# Antibody substitutions against a GlcG/HbpS family heme-binding protein

The target was a GlcG/HbpS family heme-binding protein from Streptomyces lunaelactis.

Target sequence: MSINLDTAQTMVERARARAVAIGVPMNIAVVDGGGHLLAFARMDGAILGSIDIALAKAKTSILFNGASENLWEFCKPGGPAPATEYTNGGLIPYAGGLPVHDDNDTLIGAIGISGGMPVQDGEVARIAFGKEAR

Starting antibody Fv, numbered sequentially along each chain: VH: EVQLVESGGGLVQPGRSLTLSCGASGFTFSKYAMHWVRQAPGKGLEWVSGINPRGGFAGYADSVKGRFIISRDNAKNSLYLHMRSLTAEDTALYYCAKTYHDNDSLMSALAYWGQGTLVTVSS VL: QSVLTQPPSVSAAPGQKVAISCSGSTSKEGGLSISWYQQFPGTAPKLLLYDVNDRASGIPDRFSGSKSGTSATLGITGLQTGDEAVYFCSTWDHSLKTWLFGGGTKLTVL

Predicted starting complex, target first:
């Protein structure tokens, strides 16, 4: 099962609106359950180097079924899995990537946000999910 | 409706252990990060710990790090807090709380709270 | 150690408005996760606002929030005697990776 385009575009617009509100231009990527790009936006003025970072944050989240920042505890200096971030063509072990699950807890996609500080990217990624689910 | 019911509180001696439970209903438990927040009698709120939806990542306040372990059992819709080496400073009403957003982030606001379970640490 | 500072108490008459401040040192790139909770005596806290100015389900628009720098404000208009409660601000501290709560502000409506 994969996230559909309508949902992906809704997530991109929520992220873009929040990035506008905080004044930080960002790159926003949504990948499907297979890790393939489904939707992308580059805000005017966003740092070009963060295009690939946004994509890699989404990739990290889909491949590890978790927030991209969760990987840091494993690959940081002194962690149990050094150099993990160099695998899979490059992973990003800091904030801005979040997995998307359906109502059955099935991994169906991921979002990746980059362009500000990692903590800003992570907060924007969180807001892309919208409000309380019923 | 969302319901969160804490249990397992009580009177314990300093240095002892206690496990709190929180039973959840009215929402898809496995989609939400869950938290413990405590409030000492007559005092403000203090965040204790949080755990992501699948249980792979947990955070702890400095005051409890190394002594408390948060866990969850998504098949049982249950959240746990295992507390070891309790001191008088751990005396508080312990709330279970559900985040507002259904994502993997601990940074989401705490939308629903239970009524709490009281832990008293006294000799 | 990060601290969110709130005035200990505020008061105003029914029908008037109040502002409750919340100030403190947080990461300047954070602060998007500012939230406000209402707590009546003997009850659990209730979420009013999240992400600075988004209202939780069922919260009327006379509750509003704003942020400037590292300072946040809860505004309440059309005060009612039923608004008398303790109000807590909260934010995620990205350095500590914890939620921080302010000390609470007791609102008296007289």
């Amino acid at each position: 099962m994969s996230i559909n385009l309508d949902t992906a575009q809704t997530m991109v617009e929520r992220a873009r609106a929040r990035a506008v509100a905080i004044g930080v231009p960002m790159n926003i990527a949504v990948v499907d359950g297979g890790g393939h790009l489904l939707a992308f936006a580059r805000m005017d003025g966003a740092i070009l180097g963060s295009i690939d970072i946004a994509l890699a944050k989404a990739k990290t989240s889909i491949l590890f079924n978790g927030a991209s920042e969760n990987l840091w505890e494993f690959c940081k200096p002194g962690g149990p899995a050094p150099a993990t971030e160099y695998t899979n063509g490059g992973l990003i072990p800091y904030a801005g990537g979040l997995p998307v699950h359906d109502d059955n807890d099935t991994l169906i996609g991921a979002i990746g946000i980059s362009g500000g500080m990692p903590v800003q990217d992570g907060e924007v990624a969180r807001i892309a999910f919208g409000k309380e689910a019923r | 409706e969302v319901q969160l019911v804490e249990s397992g509180g009580g009177l314990v001696q300093p240095g002892r252990s206690l496990t709190l439970s929180c039973g959840a209903s009215g929402f898809t438990f496995s989609k939400y990060a869950m938290h413990w927040v405590r409030q000492a009698p007559g005092k403000g709120l203090e965040w204790v710990s949080g755990i992501n939806p699948r249980g792979g990542f947990a955070g702890y306040a400095d005051s409890v790090k190394g002594r408390f372990i948060i866990s969850r059992d998504n098949a049982k819709n249950s959240l746990y807090l295992h507390m070891r080496s309790l001191t008088a400073e751990d005396t508080a009403l312990y709330y279970c709380a559900k985040t507002y957003h259904d994502n993997d982030s601990l940074m989401s606001a705490l939308a629903y709270w239970g009524q709490g379970t009281l832990v008293t640490v006294s000799s | 150690q990060s601290v969110l500072t709130q005035p200990p108490s505020v008061s105003a008459a029914p029908g008037q408005k109040v502002a409750i401040s919340c100030s403190g040192s947080t990461s300047k790139e954070g602060g998007l996760s500012i939230s406000w909770y209402q707590q009546f005596p003997g009850t659990a806290p209730k979420l009013l606002l999240y992400d600075v100015n988004d209202r939780a389900s069922g919260i009327p628009d006379r509750f509003s929030g704003s942020k400037s720098g590292t300072s946040a404000t809860l505004g309440i208009t059309g005060l009612q005697t039923g608004d008398e409660a303790v109000y807590f601000c909260s934010t995620w501290d990205h350095s500590l990776k914890t939620w921080l709560f302010g000390g609470g502000t007791k609102l008296t409506v007289l």

Every structure and outcome here reflects a computer prediction of the interface, not a laboratory measurement.

## Heavy-chain T28I + Y100I + D104T + Y112F

These substitutions weakened predicted binding relative to the parent, here the starting design. In CDR-H3, Tyr100 had rested against target Lys131 and Glu132, while Asp104 hydrogen-bonded to target Asn70 and the Ala67 backbone. The candidate could not be placed reliably, so the responsible substitution remained unknown.

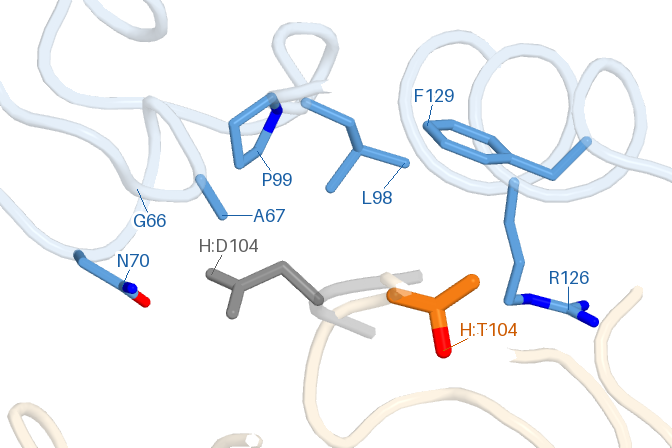
Heavy-chain D104T near target Ala67, Asn70 and Pro99, with the old side chain gray, the new one orange and target residues blue. Each close-up shows one of several predicted models, with close polar atoms joined by dashes; the discussion ignores those that don't recur across predictions.

## Heavy-chain S30T + S108R, light-chain Y50K + D51P

The modelled interface deteriorated, leaving no dependable pose. Light-chain Asp51 had formed a salt bridge with target Arg126. Proline removed that negative charge while heavy-chain Arg108 brought a positive one nearby, a plausibly unfavorable combination.

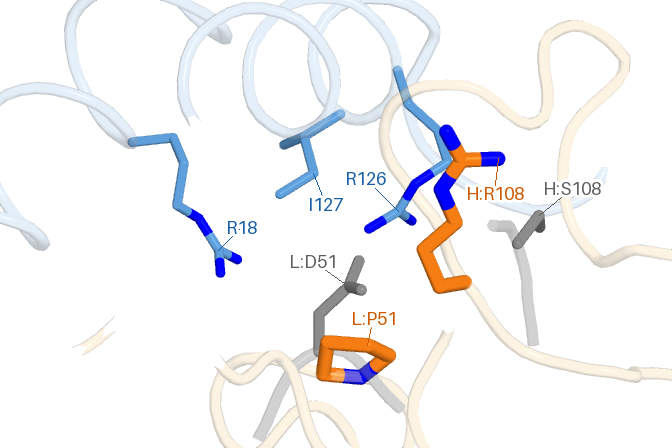
Light-chain D51P and heavy-chain S108R, overlaid on the parent's pose near target Arg126 and Ile127.

## Heavy-chain S105G, light-chain E29D

Predicted binding was weaker with this pair, and placement was uncertain. Heavy-chain Ser105 had contacted target Arg126, and light-chain Glu29 had lain across target Met117, Val119 and Gln120. Both replacements were shorter and may have given up packing.

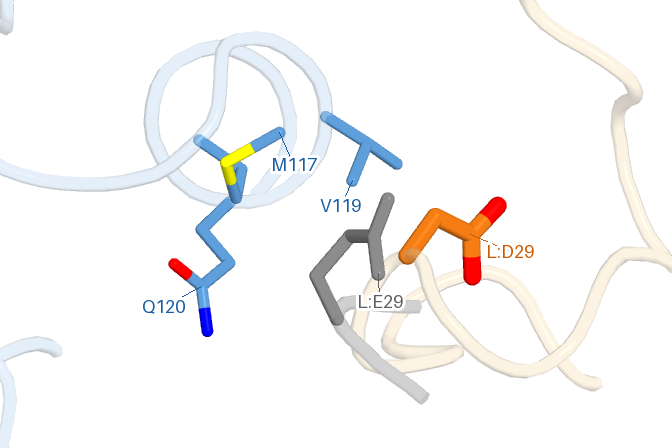
Light-chain E29D beside target Met117, Val119 and Gln120.

## Heavy-chain D102Y + D104N, light-chain S33Q + D51T

This candidate also had weaker predicted binding and no trustworthy pose. It removed three negative charges, including the light-chain Asp51 that paired with target Arg126 and the hydrogen-bonding heavy-chain Asp104. Their effects could not be separated.

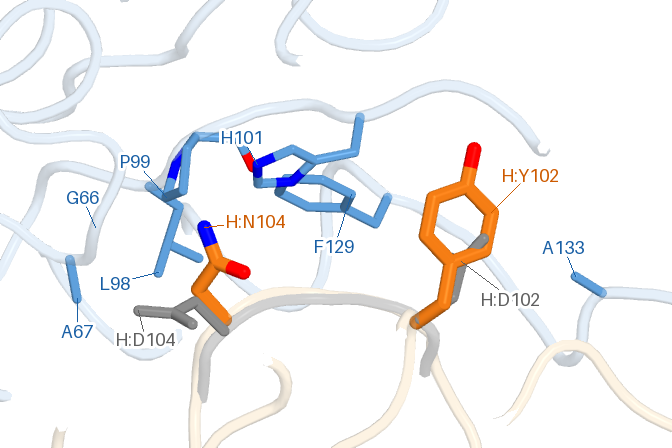
Heavy-chain D104N and D102Y, overlaid on the parent's pose near target Gly66, Ala67 and Phe129.

## Heavy-chain R54Y

R54Y alone made the modelled interface deteriorate, with no reliable placement. In CDR-H2, Arg54 had touched target Asn65 and hydrogen-bonded to target His101. A rigid, neutral ring probably could not reproduce the reach and bonding of arginine.

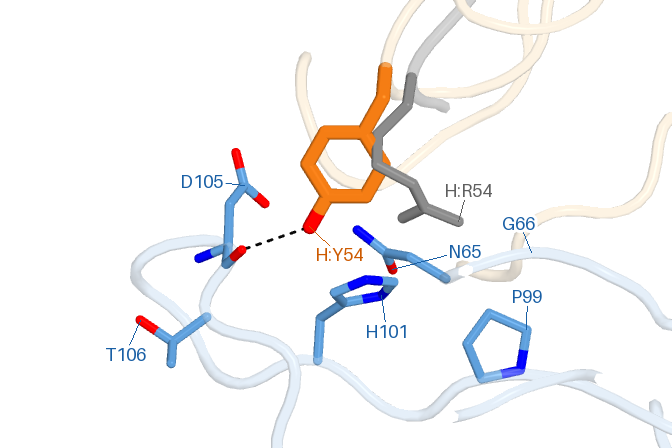
Heavy-chain R54Y near target Asn65, His101 and Asp105.

## Heavy-chain S30Y + R54L, light-chain E29W + D51W

Predicted binding weakened with these hydrophobic replacements, and the pose was unresolved. They took away the groups through which heavy-chain Arg54 bonded to target His101 and light-chain Asp51 paired with target Arg126. Either loss, or the added bulk, could have mattered.

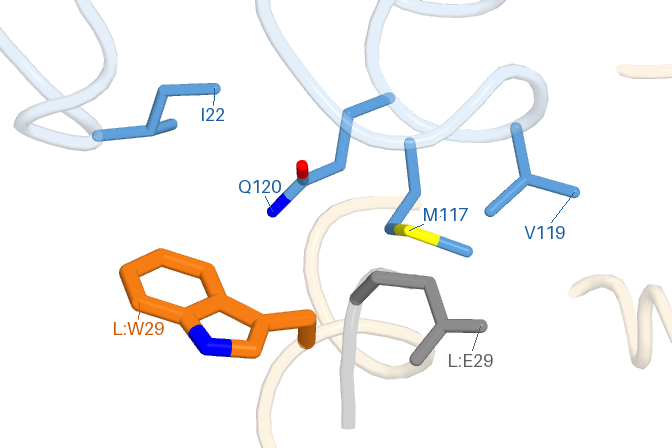
Light-chain E29W, overlaid on the parent's pose beside target Met117, Val119 and Gln120.

## Heavy-chain Y32S + F57Y + M107A, light-chain H94F

Predicted binding stayed about the same, and the parent was retained. Heavy-chain Tyr57 kept the contact with target Asn70 and added Glu73, but Ala107 lost methionine's contact with target Gly122. Light-chain Phe94 kept target Val119 and traded a hydrogen bond to Glu123 for packing against Glu69 and Ala95. Gains and losses may have cancelled.

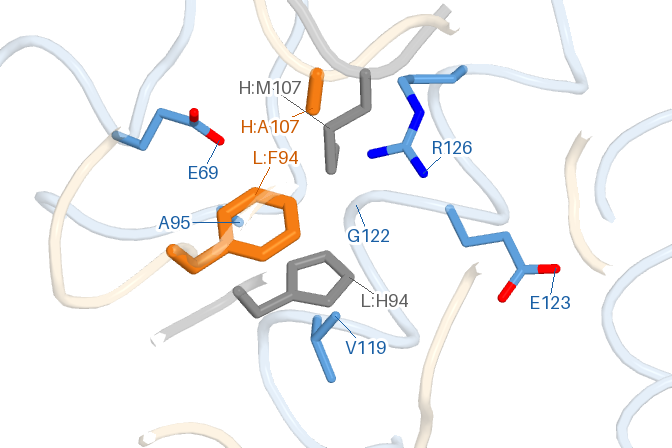
Light-chain H94F and heavy-chain M107A near target Glu69, Val119, Gly122 and Glu123.

## Heavy-chain Y100F + D102F + N103W + S105T

The modelled interface deteriorated after these CDR-H3 changes, and no convincing pose emerged. Asn103 had sat against target Leu98 and Phe129, where tryptophan may have been too large, although the other substitutions could equally have contributed.

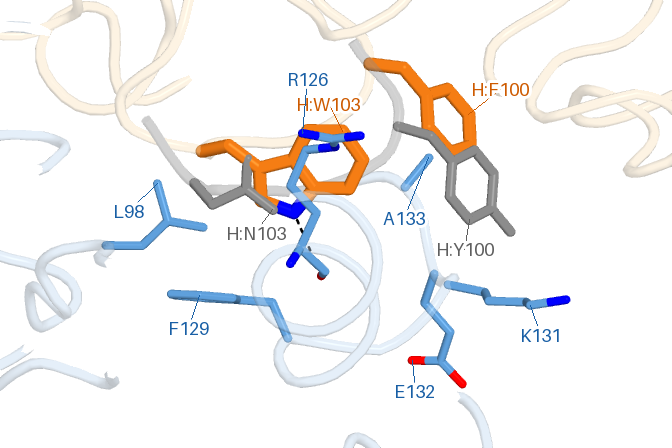
Heavy-chain Y100F and N103W near target Leu98, Phe129, Lys131 and Glu132.

## Heavy-chain S108D, light-chain G31L

Predicted binding was stronger, and this candidate became the parent. Heavy-chain Ser108 had only grazed target Arg126, whereas aspartate lay against it and formed a salt bridge. Light-chain Leu31 made no persistent contact, though neighboring Leu32 gained one with target Val119. Charge pairing was the likelier explanation, but it was not tested alone.

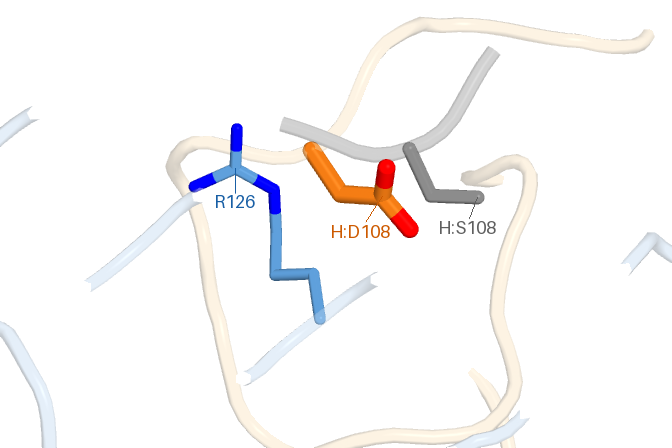
Heavy-chain S108D beside target Arg126.

## Heavy-chain H101Y

H101Y weakened predicted binding and was dropped. Histidine had brushed target Arg126, Ile127 and Gly130, while tyrosine pressed against Gly130 and Lys131. Meanwhile, heavy-chain Met107 lost its contacts with target Glu69 and Ala95, suggesting that in this parent the larger ring came at a cost elsewhere.

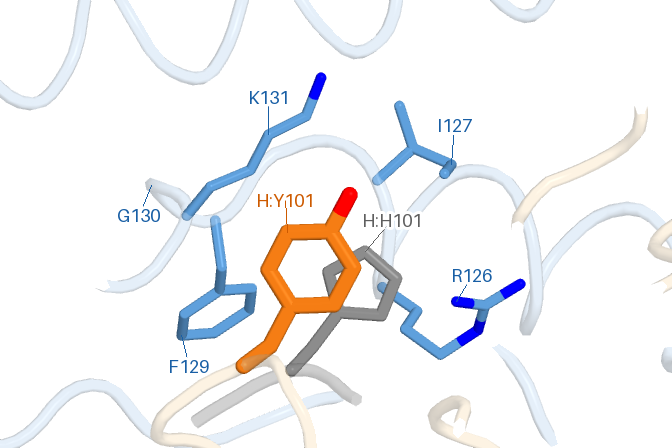
Heavy-chain H101Y near target Arg126, Gly130 and Lys131.

## Heavy-chain F27Y

With F27Y, predicted binding was essentially unchanged, so the parent stayed. This CDR-H1 phenylalanine had only skimmed target Arg134, and tyrosine found no lasting target partner for its hydroxyl.

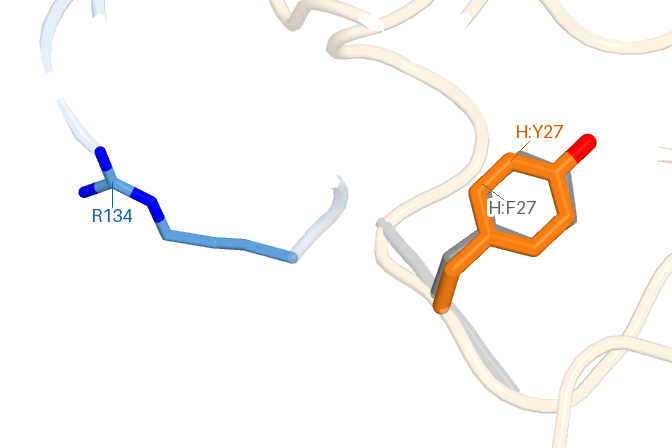
Heavy-chain F27Y with target Arg134.

## Heavy-chain A111Y

A111Y left the modelled interface about level and was not kept. Neither side chain at this CDR-H3 position touched the target consistently, which probably explained why the extra bulk achieved little.

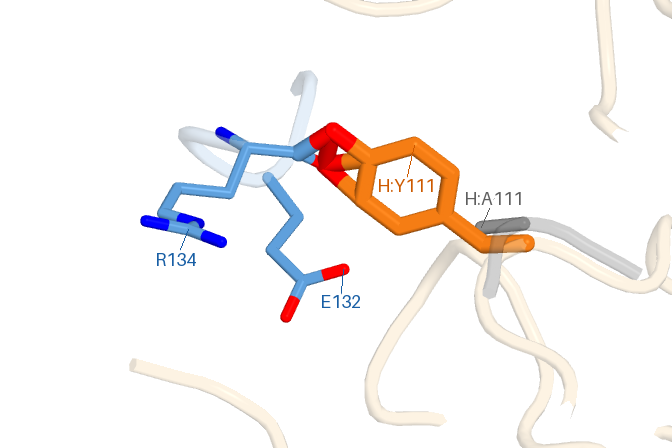
Heavy-chain A111Y with target Glu132 and Arg134.

## Light-chain H94D

The modelled interface improved with H94D, which was carried forward. Histidine and aspartate both contacted target Val119 from CDR-L3, and heavy-chain Met107 now reached that valine too. Aspartate formed no salt bridge, so the contacts explained little beyond a possible indirect gain in packing.

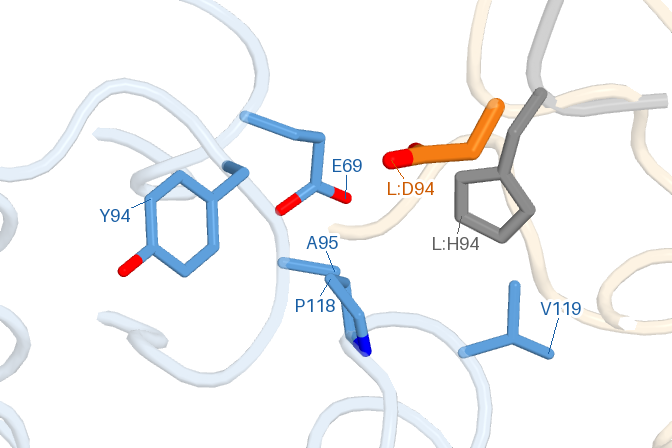
Light-chain H94D near target Glu69, Pro118 and Val119.

## Heavy-chain H101Y on the H94D parent

Predicted binding was again weaker, and histidine was retained. Tyrosine turned glancing contacts with target Ile127, Gly130 and Lys131 into firmer ones. However, heavy-chain Asp108 lost its packing against target Arg126, and light-chain Glu29 lost target Val119. The local gain apparently did not cover these losses.

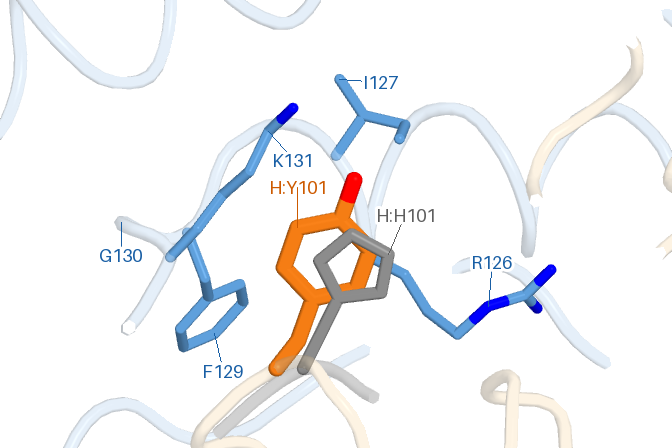
Heavy-chain H101Y near target Ile127, Gly130 and Lys131.

## Heavy-chain T28K + N103A, light-chain I34V + K97R

Together these strengthened predicted binding, giving a new parent. Heavy-chain Lys28 hydrogen-bonded to the target Asp103 backbone, which threonine had not reached. Heavy-chain Ala103 kept target Phe129 and exchanged Leu98 for Arg126.

Light-chain Val34, like isoleucine, stayed clear of the target. Light-chain Arg97 left lysine's contact with target Trp72 for a hydrogen bond to the Glu69 backbone and a salt bridge with Glu73. Arginine suited this acidic patch, though no substitution could be credited individually.

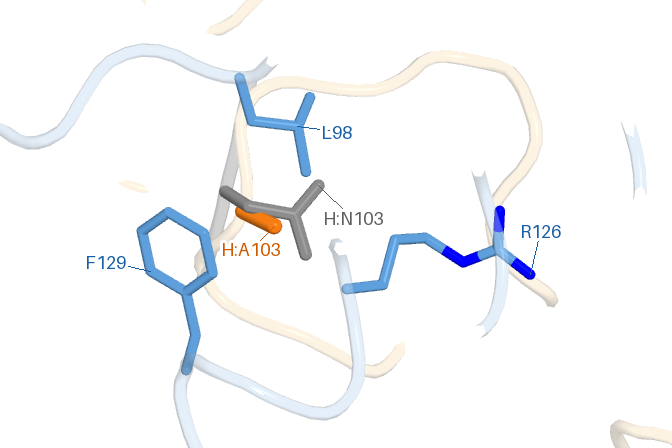
Heavy-chain N103A near target Leu98, Arg126 and Phe129.

## Heavy-chain H101Y, light-chain K28N + E29I + L96T

The modelled interface improved, and all four substitutions were kept. Heavy-chain Tyr101 preserved histidine's contact with target Arg126 and added Ile127 and Lys131, while neighboring Tyr100 gained a backbone hydrogen bond with target Glu132. None of the new light-chain residues touched the target steadily, and position 29 gave up target Met117.

H101Y alone had twice weakened predicted binding. Its effect may have depended on the altered parent, or the light-chain substitutions may have supplied the gain indirectly.

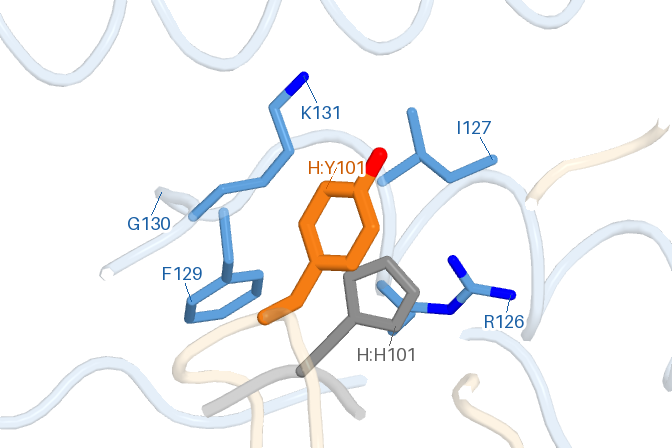
Heavy-chain H101Y near target Arg126, Ile127 and Lys131.

## Heavy-chain K31R + M107E + D108W, light-chain S33R

Predicted binding was far weaker, the pose shifted, and the candidate was discarded. Heavy-chain Met107 had covered target Val119, Gly122 and Glu123, whereas glutamate ended up near the like-charged target Glu69. Heavy-chain Trp108 still touched target Arg126 but could not keep aspartate's salt bridge.

Heavy-chain Arg31 paired with target Asp105 instead of Asp103 and approached the positive Arg134. Light-chain Arg33 replaced serine's hydrogen bonds to target Glu123 with a salt bridge. The new pairings seemed unable to offset the repulsion and lost contacts.

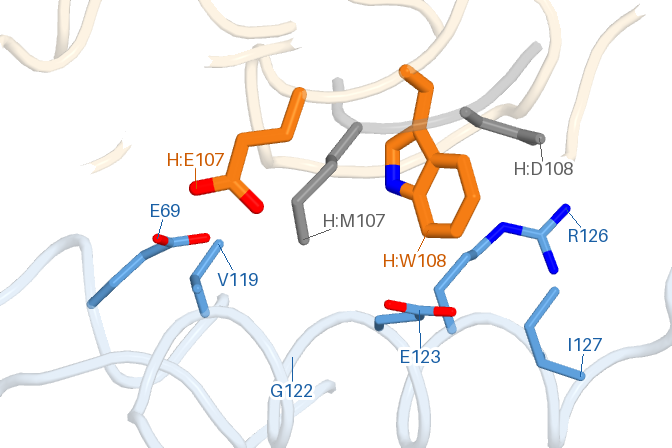
Heavy-chain M107E and D108W near target Glu69, Val119, Glu123 and Arg126.

## The final design and what this target wants

The best design carried heavy-chain T28K + H101Y + N103A + S108D and light-chain K28N + E29I + G31L + I34V + H94D + L96T + K97R. Its predicted binding was far stronger than at the start, and its interface was modelled with confidence.

Final sequence: VH: EVQLVESGGGLVQPGRSLTLSCGASGFKFSKYAMHWVRQAPGKGLEWVSGINPRGGFAGYADSVKGRFIISRDNAKNSLYLHMRSLTAEDTALYYCAKTYYDADSLMDALAYWGQGTLVTVSS VL: QSVLTQPPSVSAAPGQKVAISCSGSTSNIGLLSVSWYQQFPGTAPKLLLYDVNDRASGIPDRFSGSKSGTSATLGITGLQTGDEAVYFCSTWDDSTRTWLFGGGTKLTVL

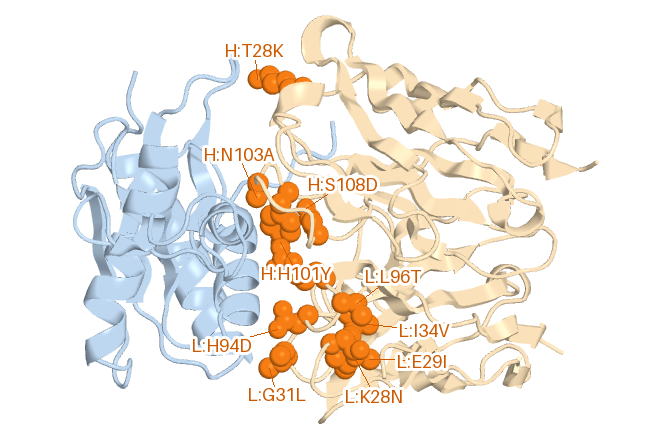
The final complex, with the target pale blue, the binder pale orange and side chains that differ from the start as orange spheres.

The predictions favored acidic partners for target Arg126, supplied by heavy-chain Asp108 and light-chain Asp51. They favored basic residues toward the target's acidic sites, with heavy-chain Lys31 at Asp103 and light-chain Arg97 at Glu69. Heavy-chain Arg54, reaching target His101 and the Asp105 backbone, was preferred over tyrosine.

Around target Val119, the favored design used hydrophobic heavy-chain Met107 and light-chain Leu31 and Leu32, alongside light-chain Asp94. Light-chain Ser33 hydrogen-bonded to target Glu123. A small heavy-chain residue at 103 fitted beside target Phe129, and heavy-chain Tyr100 and Tyr101 lay against target Lys131, although Tyr101 was favored only in combination.

The predictions argued against removing the acids around target Arg126, placing negative charge near target Glu69, or crowding CDR-H3 with several large rings, though these lessons came from combined substitutions. Adding bulk at peripheral heavy-chain positions 27 and 111 brought no predicted benefit.